Changes to a minibinder against a bacterial YdhR family protein

The binder covered a largely helical patch on a bacterial YdhR family protein. Two prolines and two isoleucines gave this surface a nonpolar character, while aspartates and exposed backbone groups offered polar partners.

Target sequence: MSAKILQINYKLNGPRVEYERENLRYAQPIADIPGLRWKVWIIKEAQSEAGGIYLFEVHATVKAFLDGPIIAEMKGDPTLSTKAFDVIAELTTITRGAV

Starting binder, 88 residues: SPITQEEIEELISLAKNLLLQDPEAKELYEKAEKYHAMGGGDTPVMRRSYAYQLAGITEKFIREKPEKVPPEVKERLEFLIQKLLESS

Co-folded model of the target and the binder:
Amino acid sequence: MSAKILQINYKLNGPRVEYERENLRYAQPIADIPGLRWKVWIIKEAQSEAGGIYLFEVHATVKAFLDGPIIAEMKGDPTLSTKAFDVIAELTTITRGAV
Amino acid sequence: SPITQEEIEELISLAKNLLLQDPEAKELYEKAEKYHAMGGGDTPVMRRSYAYQLAGITEKFIREKPEKVPPEVKERLEFLIQKLLESS
Repeated sequence: MSAKILQINYKLNGPRVEYERENLRYAQPIADIPGLRWKVWIIKEAQSEAGGIYLFEVHATVKAFLDGPIIAEMKGDPTLSTKAFDVIAELTTITRGAV
Repeated sequence: SPITQEEIEELISLAKNLLLQDPEAKELYEKAEKYHAMGGGDTPVMRRSYAYQLAGITEKFIREKPEKVPPEVKERLEFLIQKLLESS
């Protein structure tokens, strides 16, 4: 049983303040996902890029999220990037990663 | 062989019946149901997403409270979950 990191990135079509406002409706539903330990919302405003870093307890929950209702709304966006990683537990613990 | 849509629905049904028997598992089940319902959730992809969600909760439940899981239910659920994970 190993935790998974999901990294999602995409291009923004408008200003940061509108992105943040539009995504308030998703924050609590995401927080309530069983098996999600946390999400860090990330932005690179100069490059019009945003996304998230997610820690999931297990691989099945990553697959559920990727096929799930929130990502379905982004279906067809060619800028959408999703990458899943295993957590290297021992090294992460030594560096006090929040896993 | 790939998991069939009928097997996805069996997984969902078995997981629901099992998870509702325990207060902590029921809470997780209800959160999963609420999250999944926000998408309108009746396409094959959405049902598979829901099955993945319940599989995660179910594997945790089997690991942490094995005494609450009938052996035949455990065997069938583990088979269906493995088949689901291999199909993607």

All the structures and outcomes here were computed, and none has been confirmed by experiment.

The binder's second helix lay across the target's Pro34, Pro69 and Ile70, and its third ran past Ala64 and Asp67, where binder Arg48 formed a salt bridge. Each design made one change to the parent, meaning the best sequence up to that point.

The first change was K31R, in the second helix, where the binder's lysine rested against target Pro34. Predicted binding was stronger, and this design became the parent. The arginine kept the proline contact and added a hydrogen bond to the backbone of target Asp32, while binder Met38 picked up target Ile70. The guanidinium group, with its reach and several donors, probably found a backbone oxygen that lysine had not engaged.

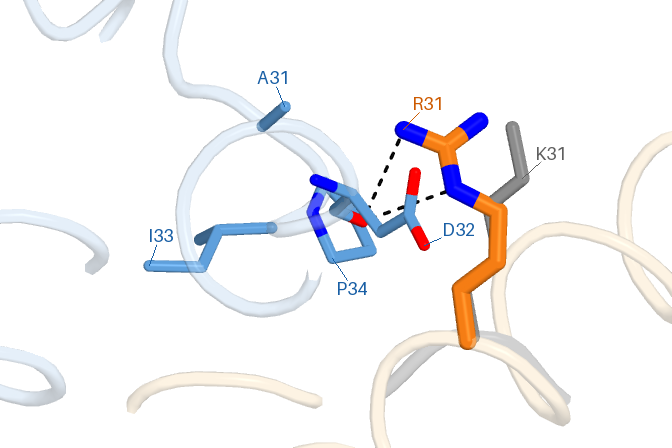
K31R near target Asp32 and Pro34, with the old side chain in gray, the new one in orange and target residues in blue. Only one of the repeated predictions is pictured each time, with dashes for its possible hydrogen bonds; some don't hold up in repeat predictions, and the text doesn't count them.

A32L enlarged the neighboring binder alanine, which only grazed target Pro34. The design scored far below the parent, and the model could not place it on the target with confidence. The gap beside the proline may have had room for a methyl group but not for a branched side chain.

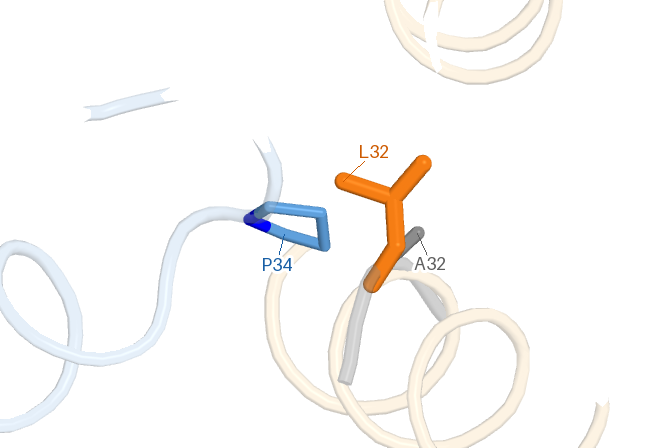
A32L laid onto the parent's pose, beside target Pro34.

In the third helix, I57F replaced a binder isoleucine that also leaned on target Pro34. This was predicted to weaken binding. The phenylalanine touched target Asp32 as well as Pro34, but the binder shifted. Its Arg31 traded the backbone hydrogen bond and proline contact for a salt bridge to target Asp32, and its Tyr35 lost target Ile33 and gained Tyr26. Accommodating the ring apparently cost more than the new contacts returned.

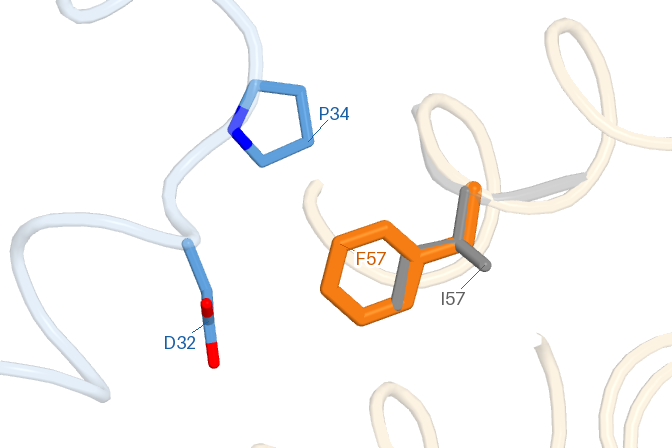
I57F with target Asp32 and Pro34, the parent laid onto the new pose.

Y52L exchanged a third-helix tyrosine that lay against the target's Lys63 and Ala64. The design scored about level with the parent, which was retained. Leucine reached the same two residues, although binder Gln53 lost its contact with target Ala64. Nonpolar bulk seemed sufficient here, without a ring or hydroxyl.

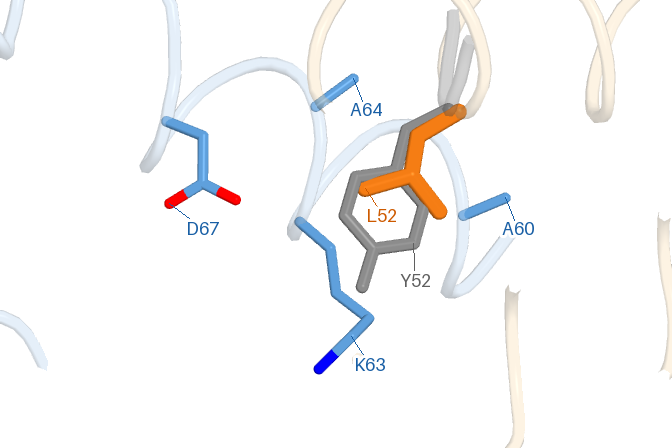
Y52L among target Ala60, Lys63, Ala64 and Asp67.

One turn along, G56S gave a side chain to a binder glycine that made only glancing contact with target Val58 and Ala60. By the model, this design was much less likely to bind. Serine brushed those residues and target Thr61, while binder Tyr52 gained target Ala60 and binder Arg63 lost target Met1. A hydroxyl may have been partly buried without useful packing in return, but these small differences did not explain so large a drop.

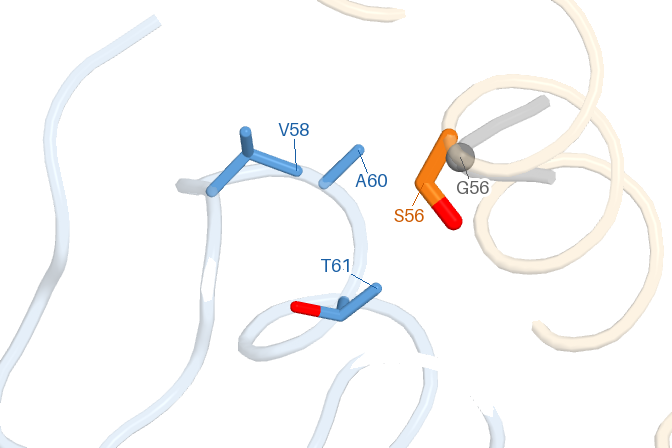
G56S facing target Val58, Ala60 and Thr61.

I57Y returned to the binder isoleucine on target Pro34. Predicted binding was far weaker. The tyrosine touched target Asp32 and Pro34 and hydrogen bonded to the Asp32 backbone, but the pose moved again. Binder Arg31 once more swapped its backbone bond and proline contact for a salt bridge, and binder Tyr35 left target Ile33. Both aromatic residues had disturbed the same contacts, suggesting that a ring fitted poorly here.

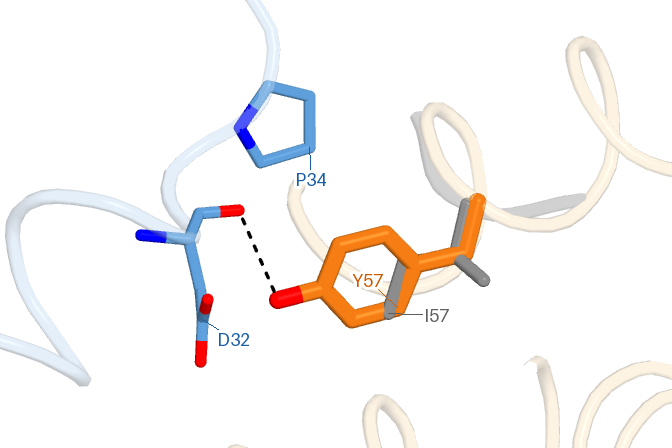
I57Y with target Asp32 and Pro34, the parent laid onto the new pose.

A32P put proline in place of the binder alanine at the edge of target Pro34. It scored far below the parent and yielded no reliable docking arrangement. Proline lacks the amide hydrogen that a helix needs, so it probably distorted the second helix just where that met the target.

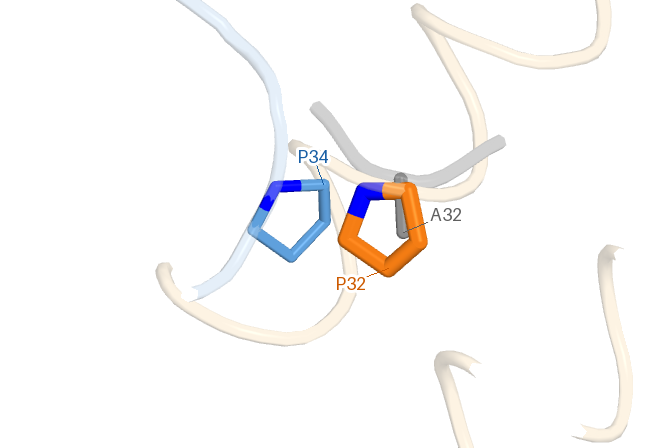
A32P next to target Pro34.

S49N altered a third-helix serine that hydrogen bonded to the backbone of target Ala64 and sat against Asp67. The change was predicted to weaken binding greatly, and the binder's position became uncertain. Asparagine can also donate hydrogen bonds, but it was probably too large for a spot so close to the target's main chain.

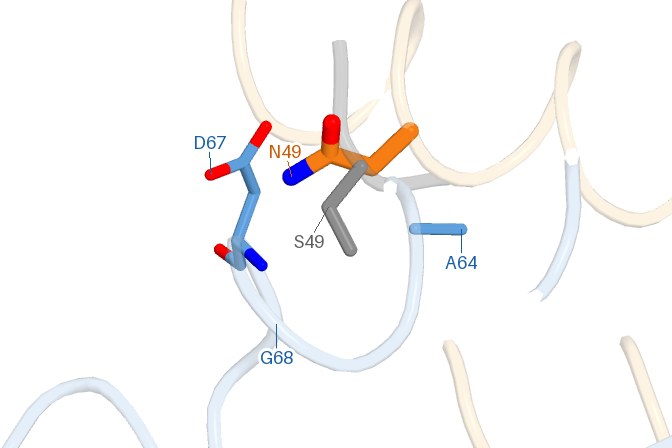
S49N beside target Ala64, Asp67 and Gly68.

Binder Gln53, in the same helix, hydrogen bonded to the backbone of target Pro34 and touched Ala64. With Q53W, the design was much less likely to bind, by the model, which settled on no convincing complex. A rigid indole presumably could not fit where the slender glutamine had passed between these two parts of the target.

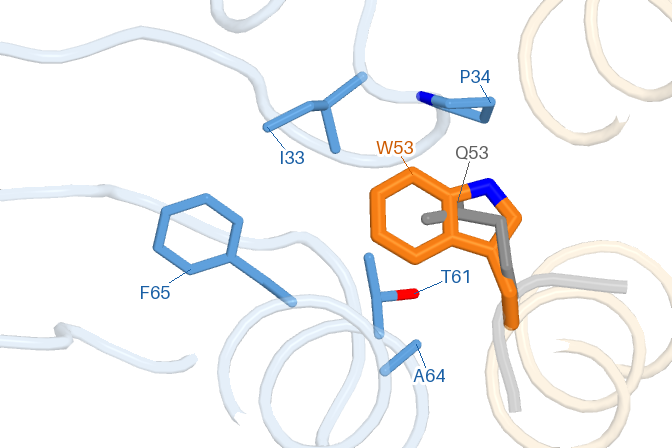
Q53W with target Ile33, Pro34, Thr61, Ala64 and Phe65.

M38Y changed a second-helix methionine that spread over the target's Tyr26, Pro29, Pro69 and Ile70. The design scored below the parent. Tyrosine touched all the same residues, so the contacts gave no clear explanation. A flexible methionine may simply have followed this uneven nonpolar surface better than a flat ring.

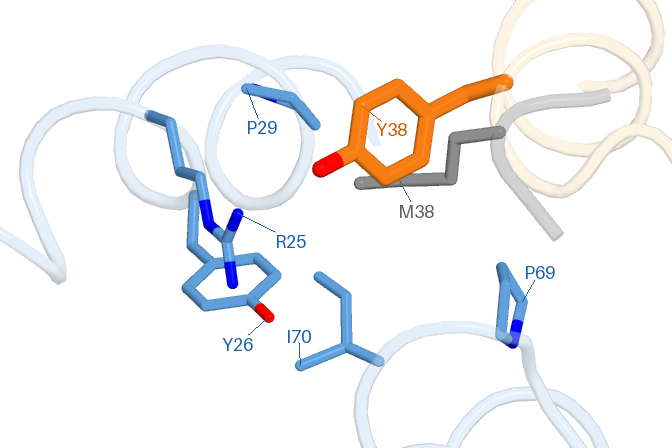
M38Y against target Tyr26, Pro29, Pro69 and Ile70.

S49R revisited the binder serine bonded to the backbone of target Ala64 and adjacent to Asp67. Predicted binding was far weaker, with no dependable placement of the binder. Although arginine might in principle pair with the aspartate, this result and the asparagine both suggested that space mattered more than charge.

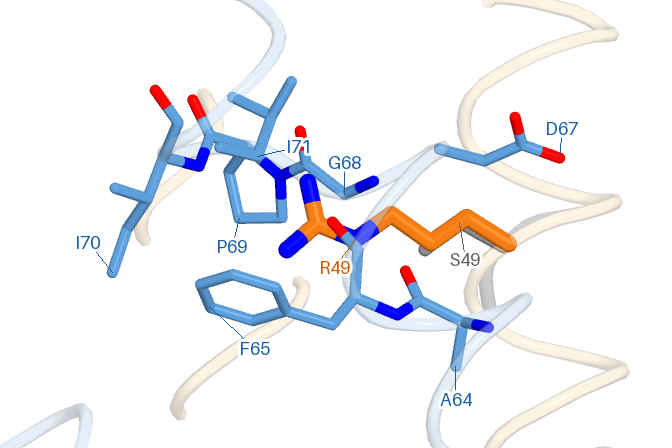
S49R laid onto the parent's pose, near target Ala64, Asp67, Gly68 and Pro69.

A32Y brought an aromatic side chain to the binder alanine that skimmed target Pro34. The design scored far below the parent, and its pose was again unresolved. As with leucine, the likeliest cause was crowding against the target loop that held the proline.

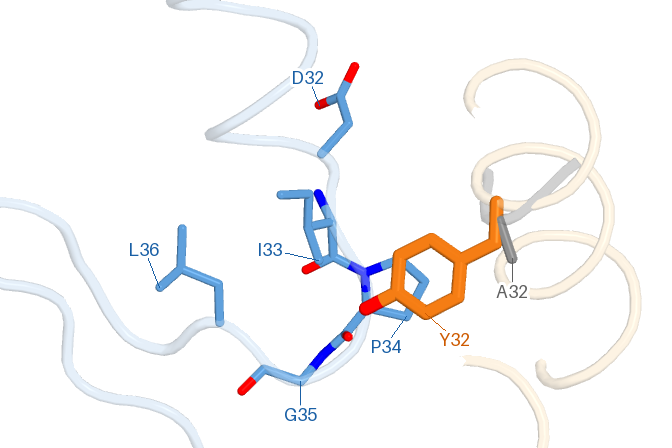
A32Y laid onto the parent's pose, by target Asp32, Ile33, Pro34 and Gly35.

Q53S shortened the binder glutamine that linked the target's Pro34 backbone with Ala64. This was predicted to weaken binding. Serine made no hydrogen bond to the target and hardly reached Ala64. Binder Arg31 and Ala32 settled against target Asp32 and Pro34 respectively, while binder Arg63 lost target Met1. The lost bond was one possible cost, and an unpartnered hydroxyl in the interface was another.

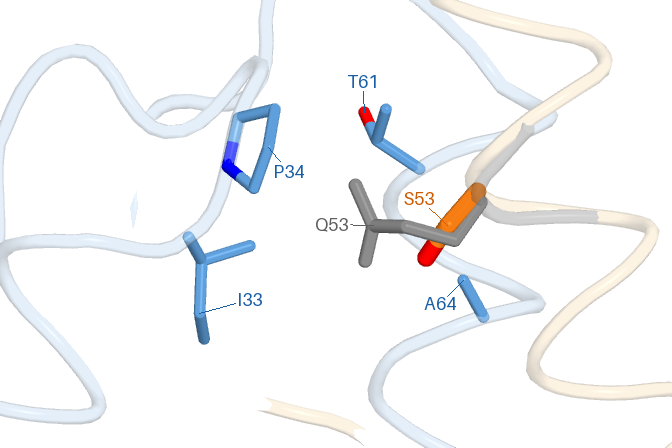
Q53S with target Ile33, Pro34, Thr61 and Ala64.

G56Y placed a large ring at the binder glycine lying loosely over target Val58 and Ala60. The design scored above the parent and replaced it, carrying K31R along. The tyrosine packed against the target's Pro34, Gly35, Glu57, Val58 and Thr61. Binder Leu28 and Ala32 also closed on target Pro34, and Arg31 on target Asp32, though binder Met38 let go of target Ile70. The glycine had apparently left a hollow that tyrosine could fill and serine was too short to span.

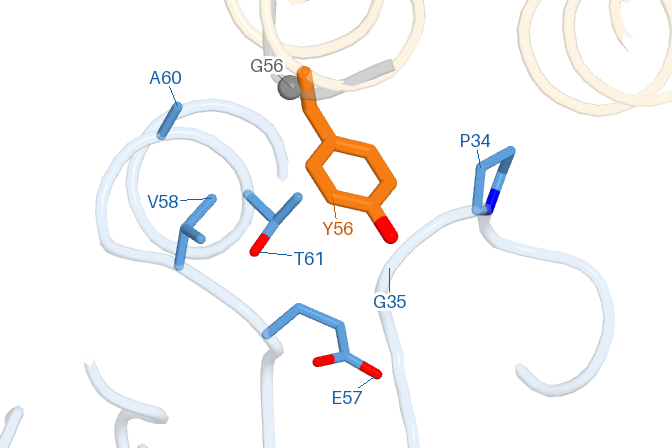
G56Y among target Pro34, Gly35, Glu57, Val58, Ala60 and Thr61.

On this new parent, Q53A trimmed away the binder glutamine's hydrogen bond to the target Pro34 backbone and its packing on Ala64. Predicted binding was essentially unchanged, and the glutamine stayed. Alanine only brushed target Ala64, so the bond was evidently dispensable here. Alanine may have done better than serine because it favors a helix and buries no hydroxyl, or because binder Tyr56 now supported the region. With different parents, these explanations could not be separated.

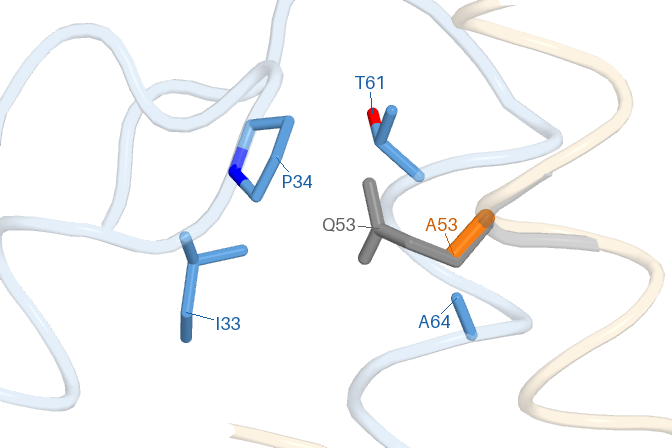
Q53A with target Ile33, Pro34, Thr61 and Ala64.

E86D shortened a glutamate in the binder's fourth helix that had no consistent contact with the target. The design scored about the same as the parent and was not adopted. Aspartate kept the charge and likewise made no lasting contact, so little effect was to be expected.

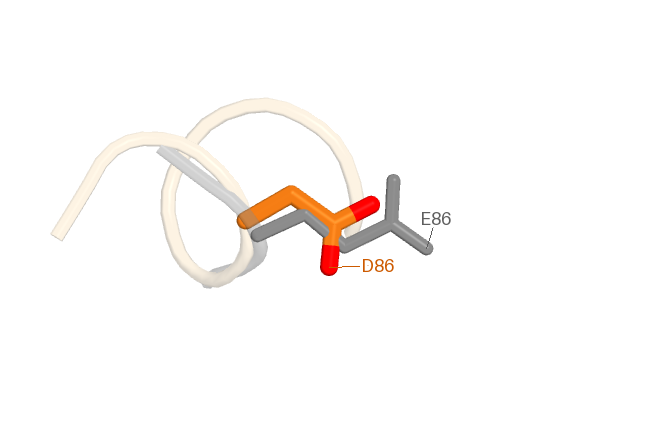
E86D, with no target residue close enough to be drawn.

Y35S removed the second-helix ring that nestled among the target's Ile33, Phe65, Pro69 and Ile70. By the model, the design was far less likely to bind. Serine kept only a faint contact with target Pro69, and binder Met38 lost target Tyr26 and Pro69. A new hydrogen bond from binder Tyr56 to target Glu57 did not compensate. Tyr35 probably both filled this nonpolar site and helped seat the neighboring methionine.

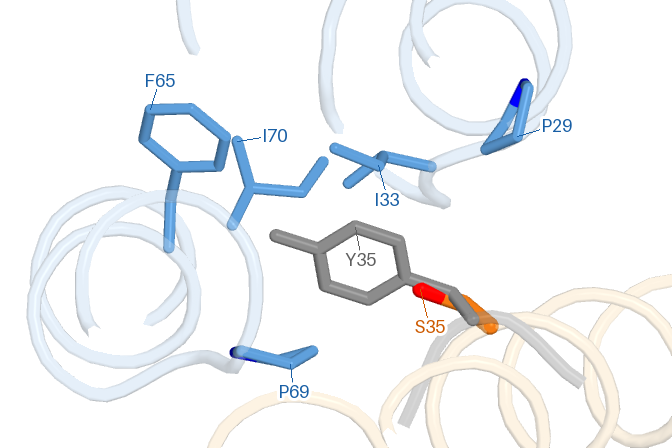
Y35S with target Pro29, Ile33, Phe65, Pro69 and Ile70.

The best design overall combined K31R and G56Y. It scored far above the starting binder, with a confidently predicted interface.

Final sequence: SPITQEEIEELISLAKNLLLQDPEAKELYERAEKYHAMGGGDTPVMRRSYAYQLAYITEKFIREKPEKVPPEVKERLEFLIQKLLESS

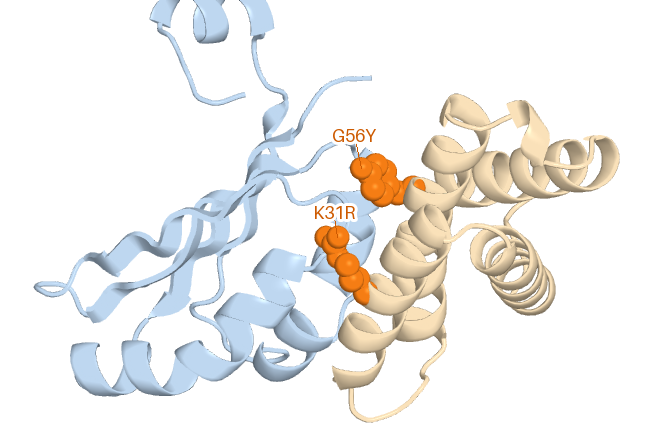
The final complex, with the target in pale blue, the binder in pale orange and the side chains changed from the start as orange spheres.

For this target, the predictions favored a binder that covered the nonpolar surface around both Pro34 and Pro69. That meant large side chains at binder positions 35 and 56, with tyrosine serving at both: one on target Ile33, Phe65, Pro69 and Ile70, the other reaching from target Pro34 to Val58 and Thr61. Flexible methionine was preferred at binder position 38 and compact isoleucine at 57. Polar support came from binder Arg31 and Ser49, each bonded to the target's backbone, and from the salt bridge between binder Arg48 and target Asp67, which was never tested. Binder position 52 accepted leucine, and 53 accepted alanine in the presence of Tyr56.

The predictions argued against larger side chains at binder positions 32 and 49, proline at 32, the aromatic rings tried at 38, 53 and 57, and serine at 35, 53 or 56. Added bulk was favored where the target left room for it, and an extra hydrogen bond or salt bridge did not make up for disturbed packing.